User: How does this antibody Fv sit on its target, a GIY-YIG domain-containing protein from Hyphomonadaceae?

Target: MRDAGPAIWIYMLRCSNGAYYTGTYRGADVTVRVYEHNTRKFADSYTGRYLPVELAWCAASESIIDAVAFERQIKGWSRAKKDALIRGDYDALPALSRNRQQRNTSS

Starting design: VH: QVQLQESGPGLVKPSETLSLTCTVSGYSITRFFNWNWIRQPFGKGLEWMGYISSRGGTYFNPSLKNRVTISRDTSKNQFSLKLSSVTAADTAVYYCARTNSMFRLGYWGQGTTVTVSS VL: DIQMTQSPSSLSASVGDRVTITCRASQDISKFLNWYQQKPGKAPKLLIYYASRLQSGVPSRFSGSGSGTDYTFTISSLQPEDIATYFCQQGYTYYSTFGGGTKLEIK

Structure prediction before any mutation:
Amino acid sequence: MRDAGPAIWIYMLRCSNGAYYTGTYRGADVTVRVYEHNTRKFADSYTGRYLPVELAWCAASESIIDAVAFERQIKGWSRAKKDALIRGDYDALPALSRNRQQRNTSS
Amino acid sequence: QVQLQESGPGLVKPSETLSLTCTVSGYSITRFFNWNWIRQPFGKGLEWMGYISSRGGTYFNPSLKNRVTISRDTSKNQFSLKLSSVTAADTAVYYCARTNSMFRLGYWGQGTTVTVSS
Amino acid sequence: DIQMTQSPSSLSASVGDRVTITCRASQDISKFLNWYQQKPGKAPKLLIYYASRLQSGVPSRFSGSGSGTDYTFTISSLQPEDIATYFCQQGYTYYSTFGGGTKLEIK
């Protein structure tokens, strides 16, 4: 028997106006969700006004509860924090039980 | 800074079990991301062996499925590899690595050589 | 299982040359294709992720492109320190698959 692997994703899209949209996705291929946005399946969402969108960032989760918690945390981040996340400069995703967004960088 | 370091015996006899440990500093293995074992026979390519997730789920290379076990000791922030019934074909450099966002392997240990020989 | 066919297996070029390496996936991998540099006795170092995005701290002479099954890695102006073996890796599935590598030498 082979494992199916994780099927839950947290993602961030870059909209045509430069804004970020965050979401969660259940499925084998998170880029299917990008296609769904670009074909107006979610026409009433923020993304529907600022198509096309592109995948800016994603990560896998085994737990929908964890994915939703992380998505809500990221959604509330400043533009600067979202940019740092995309670049990989922000290495601390919150622990499952607590949201910790700040990290002291001391020399 | 996130750092990964492999440790374990460098010599293993045929038919025995290879056992390695990766010690992680600067990031909790239970926080997020997947924790991988990857090997490279001398002069050859890289082969992904499996990972243990931040929640303890294990996933293995289908070609190695019956020989590989991955476990963790969260109190020591360590995860470990066991490969059973080894032969000379299992001689390789063994790396531990973290899967980052966008499914990239962003952090690697320095690697440890394991030789399978009588 | 997704197989990655990387070519060429070895390459010799002069300082300043443009170098191109290719990887082909046995199926569509939705741009989840990463490129690594490995120097002798060292672990691989991530250079490019998601087909074309430059990892933080990597020189801009390195670039990548492609979609679907066909992906290309380019060094725009070869430097002496670029002597290494280069690998592609698909990150589309829970299991990772690596290309066979390209050993790059400088004349």

Advisor: All structures and binding effects here are computed, not measured. Numbering is sequential along each chain; H: marks the heavy chain, L: the light, and unprefixed residues are the target's.

CDR-H3 lies along the strand from Leu55 to Ala60, pairing backbones with Cys58. CDR-H2 meets Glu62 and Asp66, CDR-H1 reaches Phe70 and Pro94, and the light chain covers Asp3, Asp29 and Leu55. This design is the parent until a better one replaces it.

User: H:Arg31 rests on Pro94, H:Gly57 grazes Glu62, and H:Phe103 covers Trp9 and Cys58 to Ala60. Is the binder improved by H:R31N, H:G57S and H:F103G?

Advisor: It appears not; predicted binding is about the same, so the parent stays. H:Asn31 skims Ala95 and Leu96, H:Ser57 hydrogen-bonds to Glu62, and H:Gly103 loses contact. Either the ring is dispensable or gains elsewhere offset its loss.

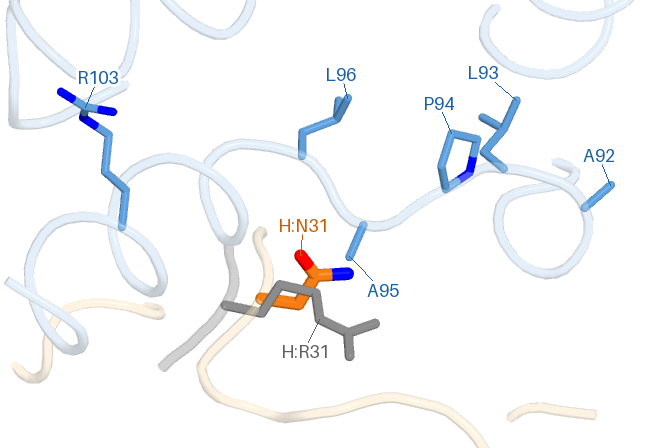
H:R31N near Pro94, Ala95 and Leu96, with the old side chain gray, the new one orange and target residues blue. These views use one predicted model apiece and draw its polar contacts as dashes; the text counts only contacts that most of the models share.

User: H:Met102 lies across Leu55, Trp57 and Cys58, and L:Tyr92 hydrogen-bonds to Asp29. Will H:M102A and L:Y92R, with H:R31K beside Pro94, let the binder engage more strongly?

Advisor: No, far less strongly in the prediction. The pose shifts and H:Lys31 finds no partner, although L:Arg92 forms a salt bridge with Asp29. H:Ala102 keeps the backbone bond but loses the side-chain packing, a plausible cause.

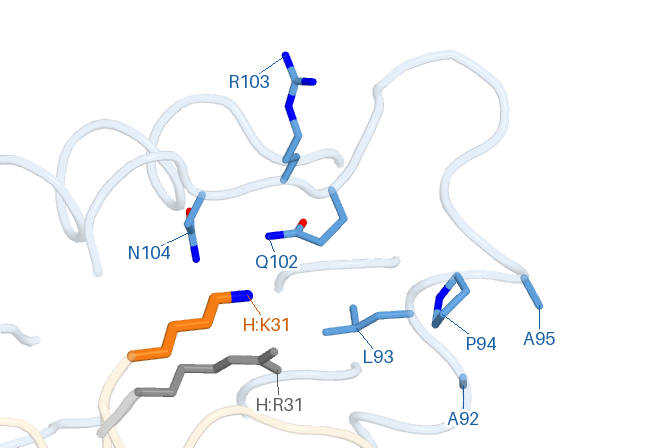
H:R31K near Pro94 and Ala95.

User: L:Ser56 brushes Arg87. Does L:S56E, with H:M102I at the Leu55 to Cys58 strand, confer improved recognition?

Advisor: No, predicted recognition is much worse. The binder cannot be placed reliably, so contacts offer no explanation. Isoleucine's branch near the backbone may fit poorly here, but either replacement could be responsible.

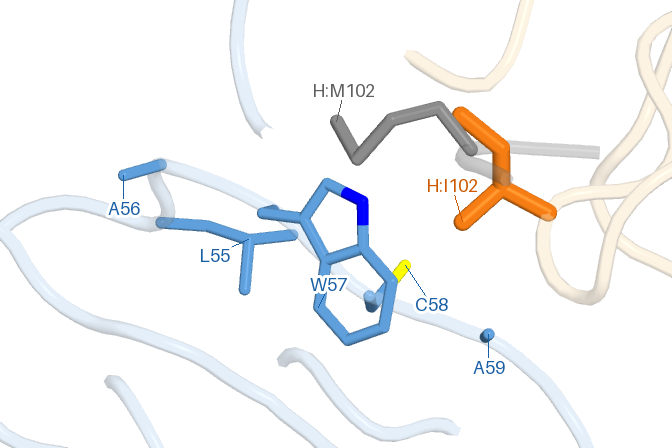
H:M102I, laid onto the parent's pose, beside Leu55 to Ala59.

User: H:Ser101 touches and hydrogen-bonds to Trp57. Rate H:S101G as positive, negative or null for affinity.

Advisor: Positive, the predictions suggest, and this becomes the parent. H:Gly101 only grazes Trp57 and Cys58, but H:Phe33 now meets Trp57, and H:Arg104 bonds to the backbone of Ile86 and Arg87. Removing the side chain probably lets the neighbours settle closer.

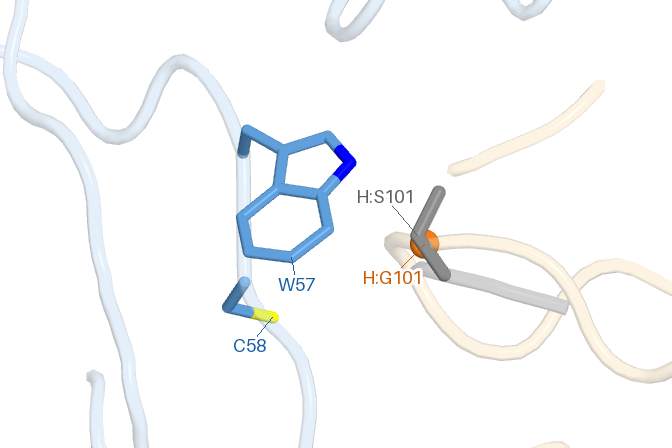
H:S101G beside Trp57 and Cys58.

User: H:Arg31 now skims Tyr90, H:Asn100 has no steady partner, and H:Met102 still lies on the strand. Is the binder improved by H:R31N, H:N100D and H:M102F?

Advisor: It appears so; modelled binding improves, and all three are carried forward. H:Phe102 keeps the Cys58 backbone bond and extends the packing to Ala56, H:Asp100 meets Tyr90, and H:Asn31 makes no lasting contact. A broad ring plausibly suits this largely nonpolar stretch, though its share of the gain is unknown.

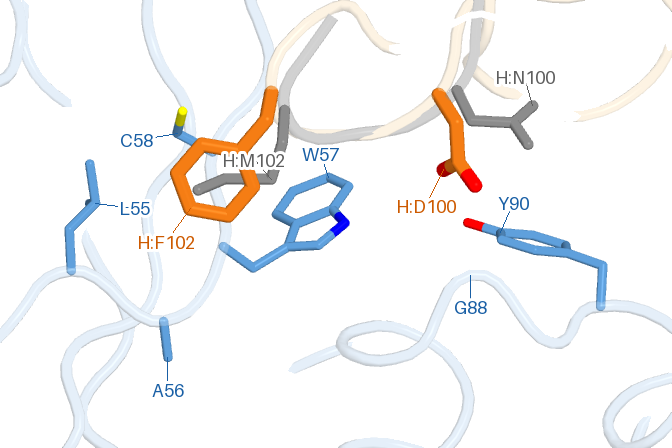
H:M102F and H:N100D with Leu55 to Cys58, Gly88 and Tyr90.

User: L:Tyr95 lies against Asp3 and hydrogen-bonds to it. Will L:Y95R let the binder engage more strongly?

Advisor: No, about as strongly by prediction, so it is not kept. Despite their opposite charges, L:Arg95 makes no steady contact with Asp3. The target's N-terminal loop may be too mobile to offer much grip.

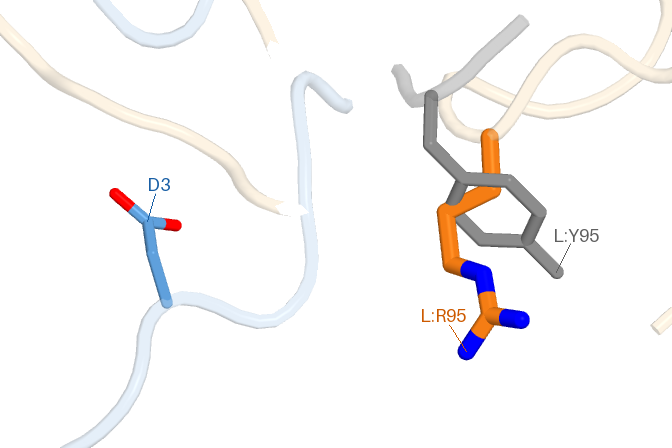
L:Y95R near Asp3.

User: H:Tyr59 touches Gly5 and Pro6, and L:Tyr94 covers Asp3 to Gly5. Do H:Y59N and L:Y94H confer improved recognition?

Advisor: No; predicted recognition is unaffected, and the parent stands. H:Asn59 only brushes Glu62, and H:Tyr59's former partners go untouched by it, while L:His94 loses contact. Giving up both tyrosines so cheaply again suggests that this loop contributes little.

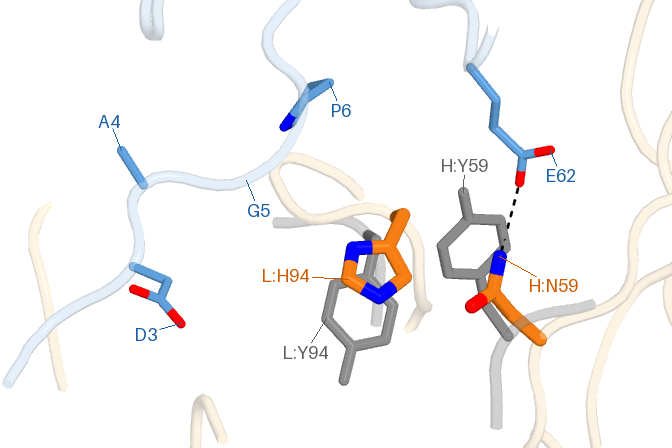
L:Y94H and H:Y59N near Asp3 to Pro6 and Glu62.

User: H:Arg98 rests against Tyr90, and L:Tyr92 touches and hydrogen-bonds with Arg2 and Asp29. Rate H:R98L with L:Y92Q for affinity.

Advisor: Most likely positive in the model, giving a new parent. H:Leu98 just grazes Tyr90, and L:Gln92 skims Ala28 and Asp29. The added contacts lie elsewhere: H:Val2 meets Tyr90, H:Tyr27 meets Leu96, and H:Ser28 pairs backbones with Leu96. Removing the long, charged arginine may let CDR-H1 settle, but neither replacement is tested alone.

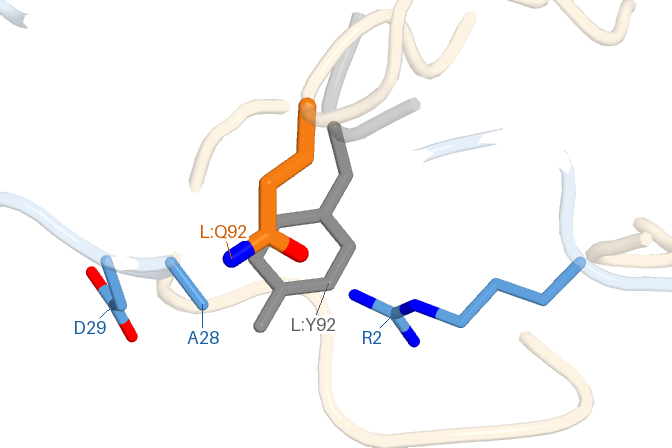
L:Y92Q near Arg2, Ala28 and Asp29.

User: H:Gly26 lightly touches Ser97. Is the binder improved by H:G26E?

Advisor: It appears not; computed binding hardly changes, and glycine stays. H:Glu26 skims Leu96 to Asn99 without forming a salt bridge to the target's Arg98. Framework residue H:Asn77 reaches that arginine while CDR-H1 loses hydrogen bonds, perhaps an even trade.

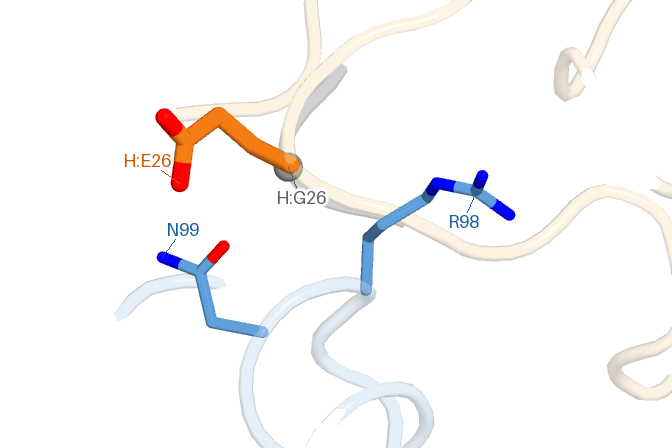
H:G26E near the target's Arg98 and Asn99.

User: H:Leu98 grazes Tyr90, and H:Arg104 hydrogen-bonds to the backbone of Leu85 and Ile86. Will H:L98I and H:R104H let the binder engage more strongly?

Advisor: No, the prediction is far weaker binding. Neither new residue holds a contact, and CDR-H1 loses bonds to Leu96. Arginine can reach the carbonyls exposed at a helix end, and histidine is probably too short, though isoleucine may share the blame.

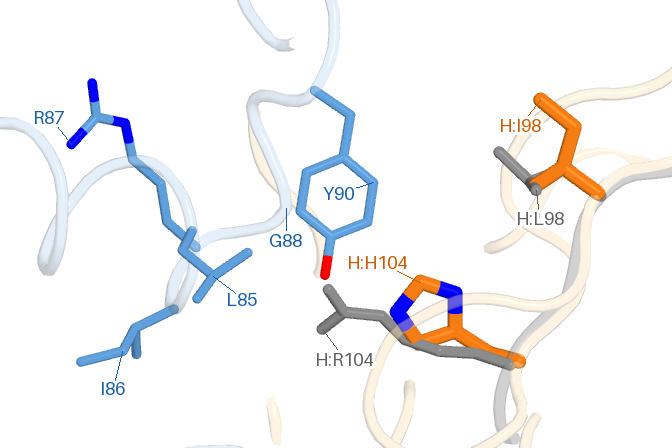
H:R104H and H:L98I near Leu85 to Gly88 and Tyr90.

User: H:Tyr27 lies against Tyr90 and Leu96, while L:Tyr95 now has no steady partner. Do H:Y27F and L:Y95H confer improved recognition?

Advisor: No; modelled recognition is unaffected, and neither is kept. H:Phe27 makes the same contacts and L:His95 stays free, suggesting that the hydroxyl of H:Tyr27 adds little to its ring.

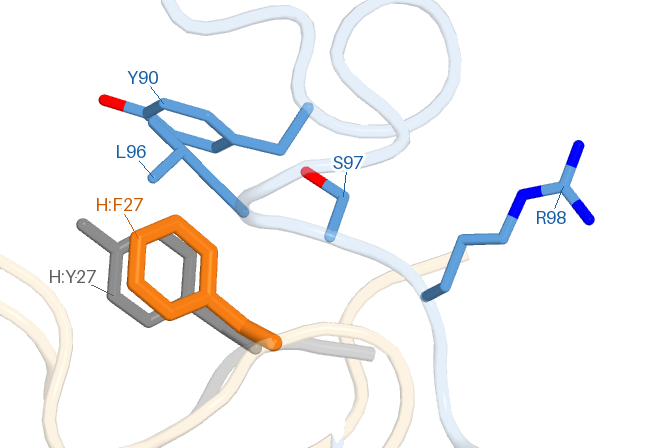
H:Y27F beside Tyr90 and Leu96.

User: L:Tyr94 now rests on Glu62, L:Tyr95 is free, and H:Leu98 skims Tyr90. Rate H:L98F, L:Y94S and L:Y95F together.

Advisor: Null for predicted affinity, most likely, so the parent remains. H:Phe98 presses on Tyr90 and H:Tyr107 gains contacts nearby, but H:Tyr27 and H:Ser28 lose Leu96, which may cancel the benefit. L:Ser94 and L:Phe95 make only glancing contacts, including Asp3.

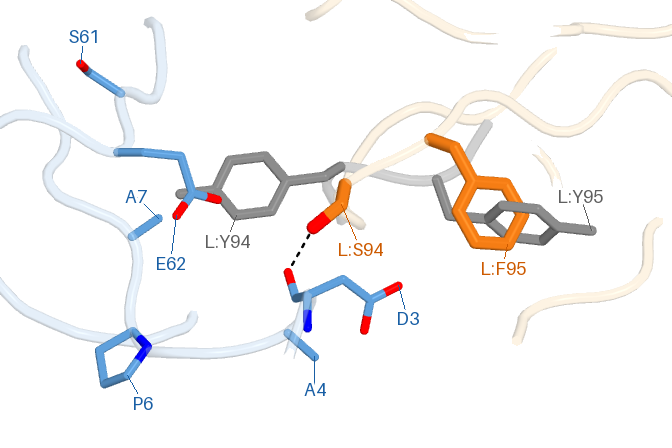
L:Y94S and L:Y95F near Asp3, Ala4 and Glu62.

User: H:Asp100 hydrogen-bonds to Tyr90, H:Phe102 spans Leu55 to Cys58, and L:Tyr95 remains free. Is the binder improved by H:D100Y, H:F102V and L:Y95W?

Advisor: It appears not; predicted binding worsens sharply. H:Tyr100 turns to Leu85 and Gly88, H:Val102 moves to Trp9 and Ala60 without the Cys58 backbone bond, and L:Trp95 brushes Asp3 and Ala4. CDR-H3 seems to slip out of register, and CDR-H1 loses contacts with Leu96.

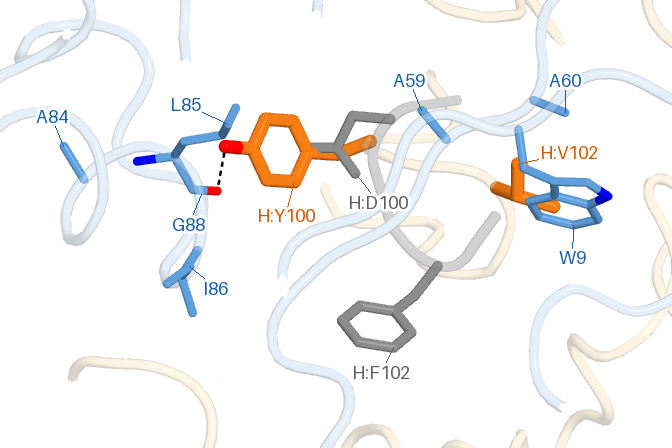
H:D100Y and H:F102V with Trp9, Ala60, Leu85 and Gly88.

User: With H:Phe102 on the strand and H:Arg104 bonded to Leu85 and Ile86, will H:F102N and H:R104A let the binder engage more strongly?

Advisor: No, much less strongly in the model. H:Asn102 keeps the backbone pairing and adds a hydrogen bond to Cys58, but loses the packing, while H:Ala104 reaches nothing. The extra polar bond apparently cannot make up for both losses.

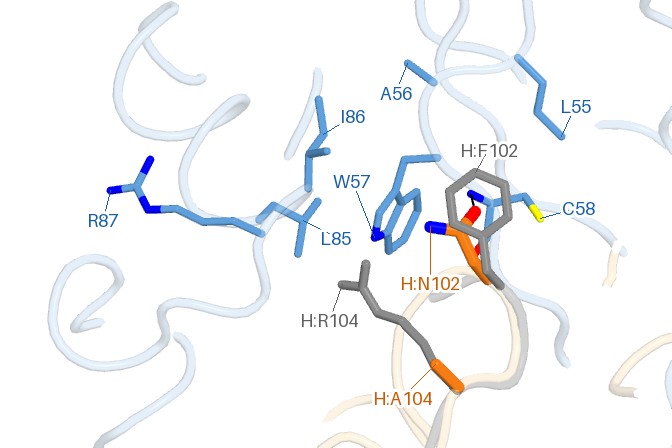
H:F102N and H:R104A near Leu55 to Cys58 and Leu85 to Arg87.

User: Does H:G26N, where glycine brushes Ser97, confer improved recognition?

Advisor: No; computed recognition is unaffected, and the parent is retained. H:Asn26 touches Ser97 just as lightly. As with glutamate, a side chain at this edge seems to find little to hold.

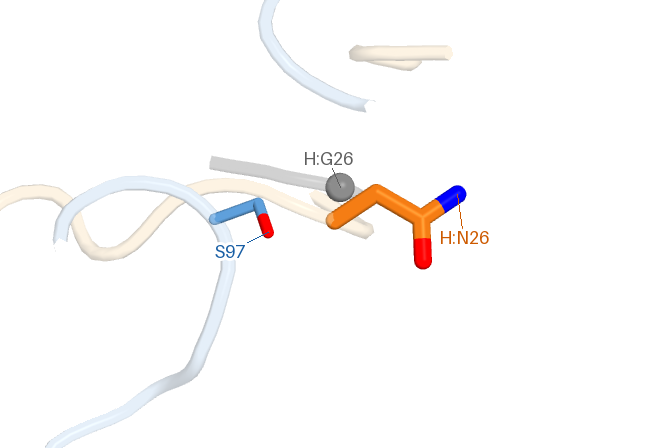
H:G26N beside Ser97.

User: Rate H:R104Y alone, replacing the arginine bonded to the Leu85 and Ile86 backbone.

Advisor: Negative for predicted affinity, most likely. H:Tyr104 merely skims Ile86 to Gly88, the bonds disappear, and CDR-H1 loses contacts too. This isolates the position and suggests that bulk cannot replace arginine's charged, hydrogen-donating tip.

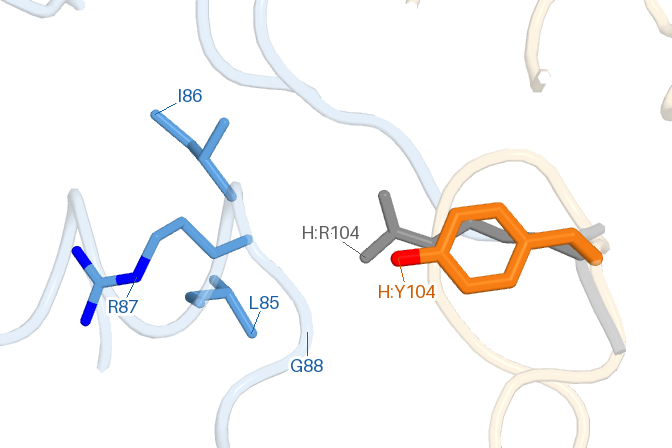
H:R104Y near Leu85 to Gly88.

User: Which design is best overall?

Advisor: The one carrying H:R31N, H:R98L, H:N100D, H:S101G, H:M102F and L:Y92Q. It is predicted to bind far better than the start, with a confidently modelled interface.

Final design: VH: QVQLQESGPGLVKPSETLSLTCTVSGYSITNFFNWNWIRQPFGKGLEWMGYISSRGGTYFNPSLKNRVTISRDTSKNQFSLKLSSVTAADTAVYYCALTDGFFRLGYWGQGTTVTVSS VL: DIQMTQSPSSLSASVGDRVTITCRASQDISKFLNWYQQKPGKAPKLLIYYASRLQSGVPSRFSGSGSGTDYTFTISSLQPEDIATYFCQQGQTYYSTFGGGTKLEIK

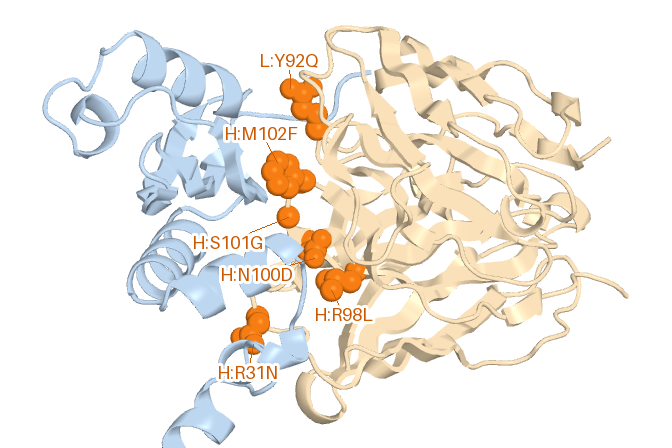
The whole final complex, with the target pale blue, the binder pale orange and side chains that differ from the start as orange spheres.

User: What does this target want from a binder?

Advisor: The predictions favor a CDR-H3 that pairs backbones with Cys58 and lays a large nonpolar side chain, such as H:Phe102, across Leu55 to Cys58. Single replacements support glycine at H:101 and arginine at H:104, bonded to the Leu85 and Ile86 backbone.

Around that core, the favored design sets H:Asp100 against Tyr90, an aromatic ring at H:27 against Tyr90 and Leu96, and H:Phe32 and H:Phe33 against Phe70. H:Ser53 bonds to Glu62 and H:Arg55 to Asp66, though these last four binder positions are never varied. Replacements at H:26, L:94 and L:95 offer no predicted gain.

The predictions argue against removing H:Arg104 and against small, polar or beta-branched residues at H:102, although those at H:102 always come with other replacements.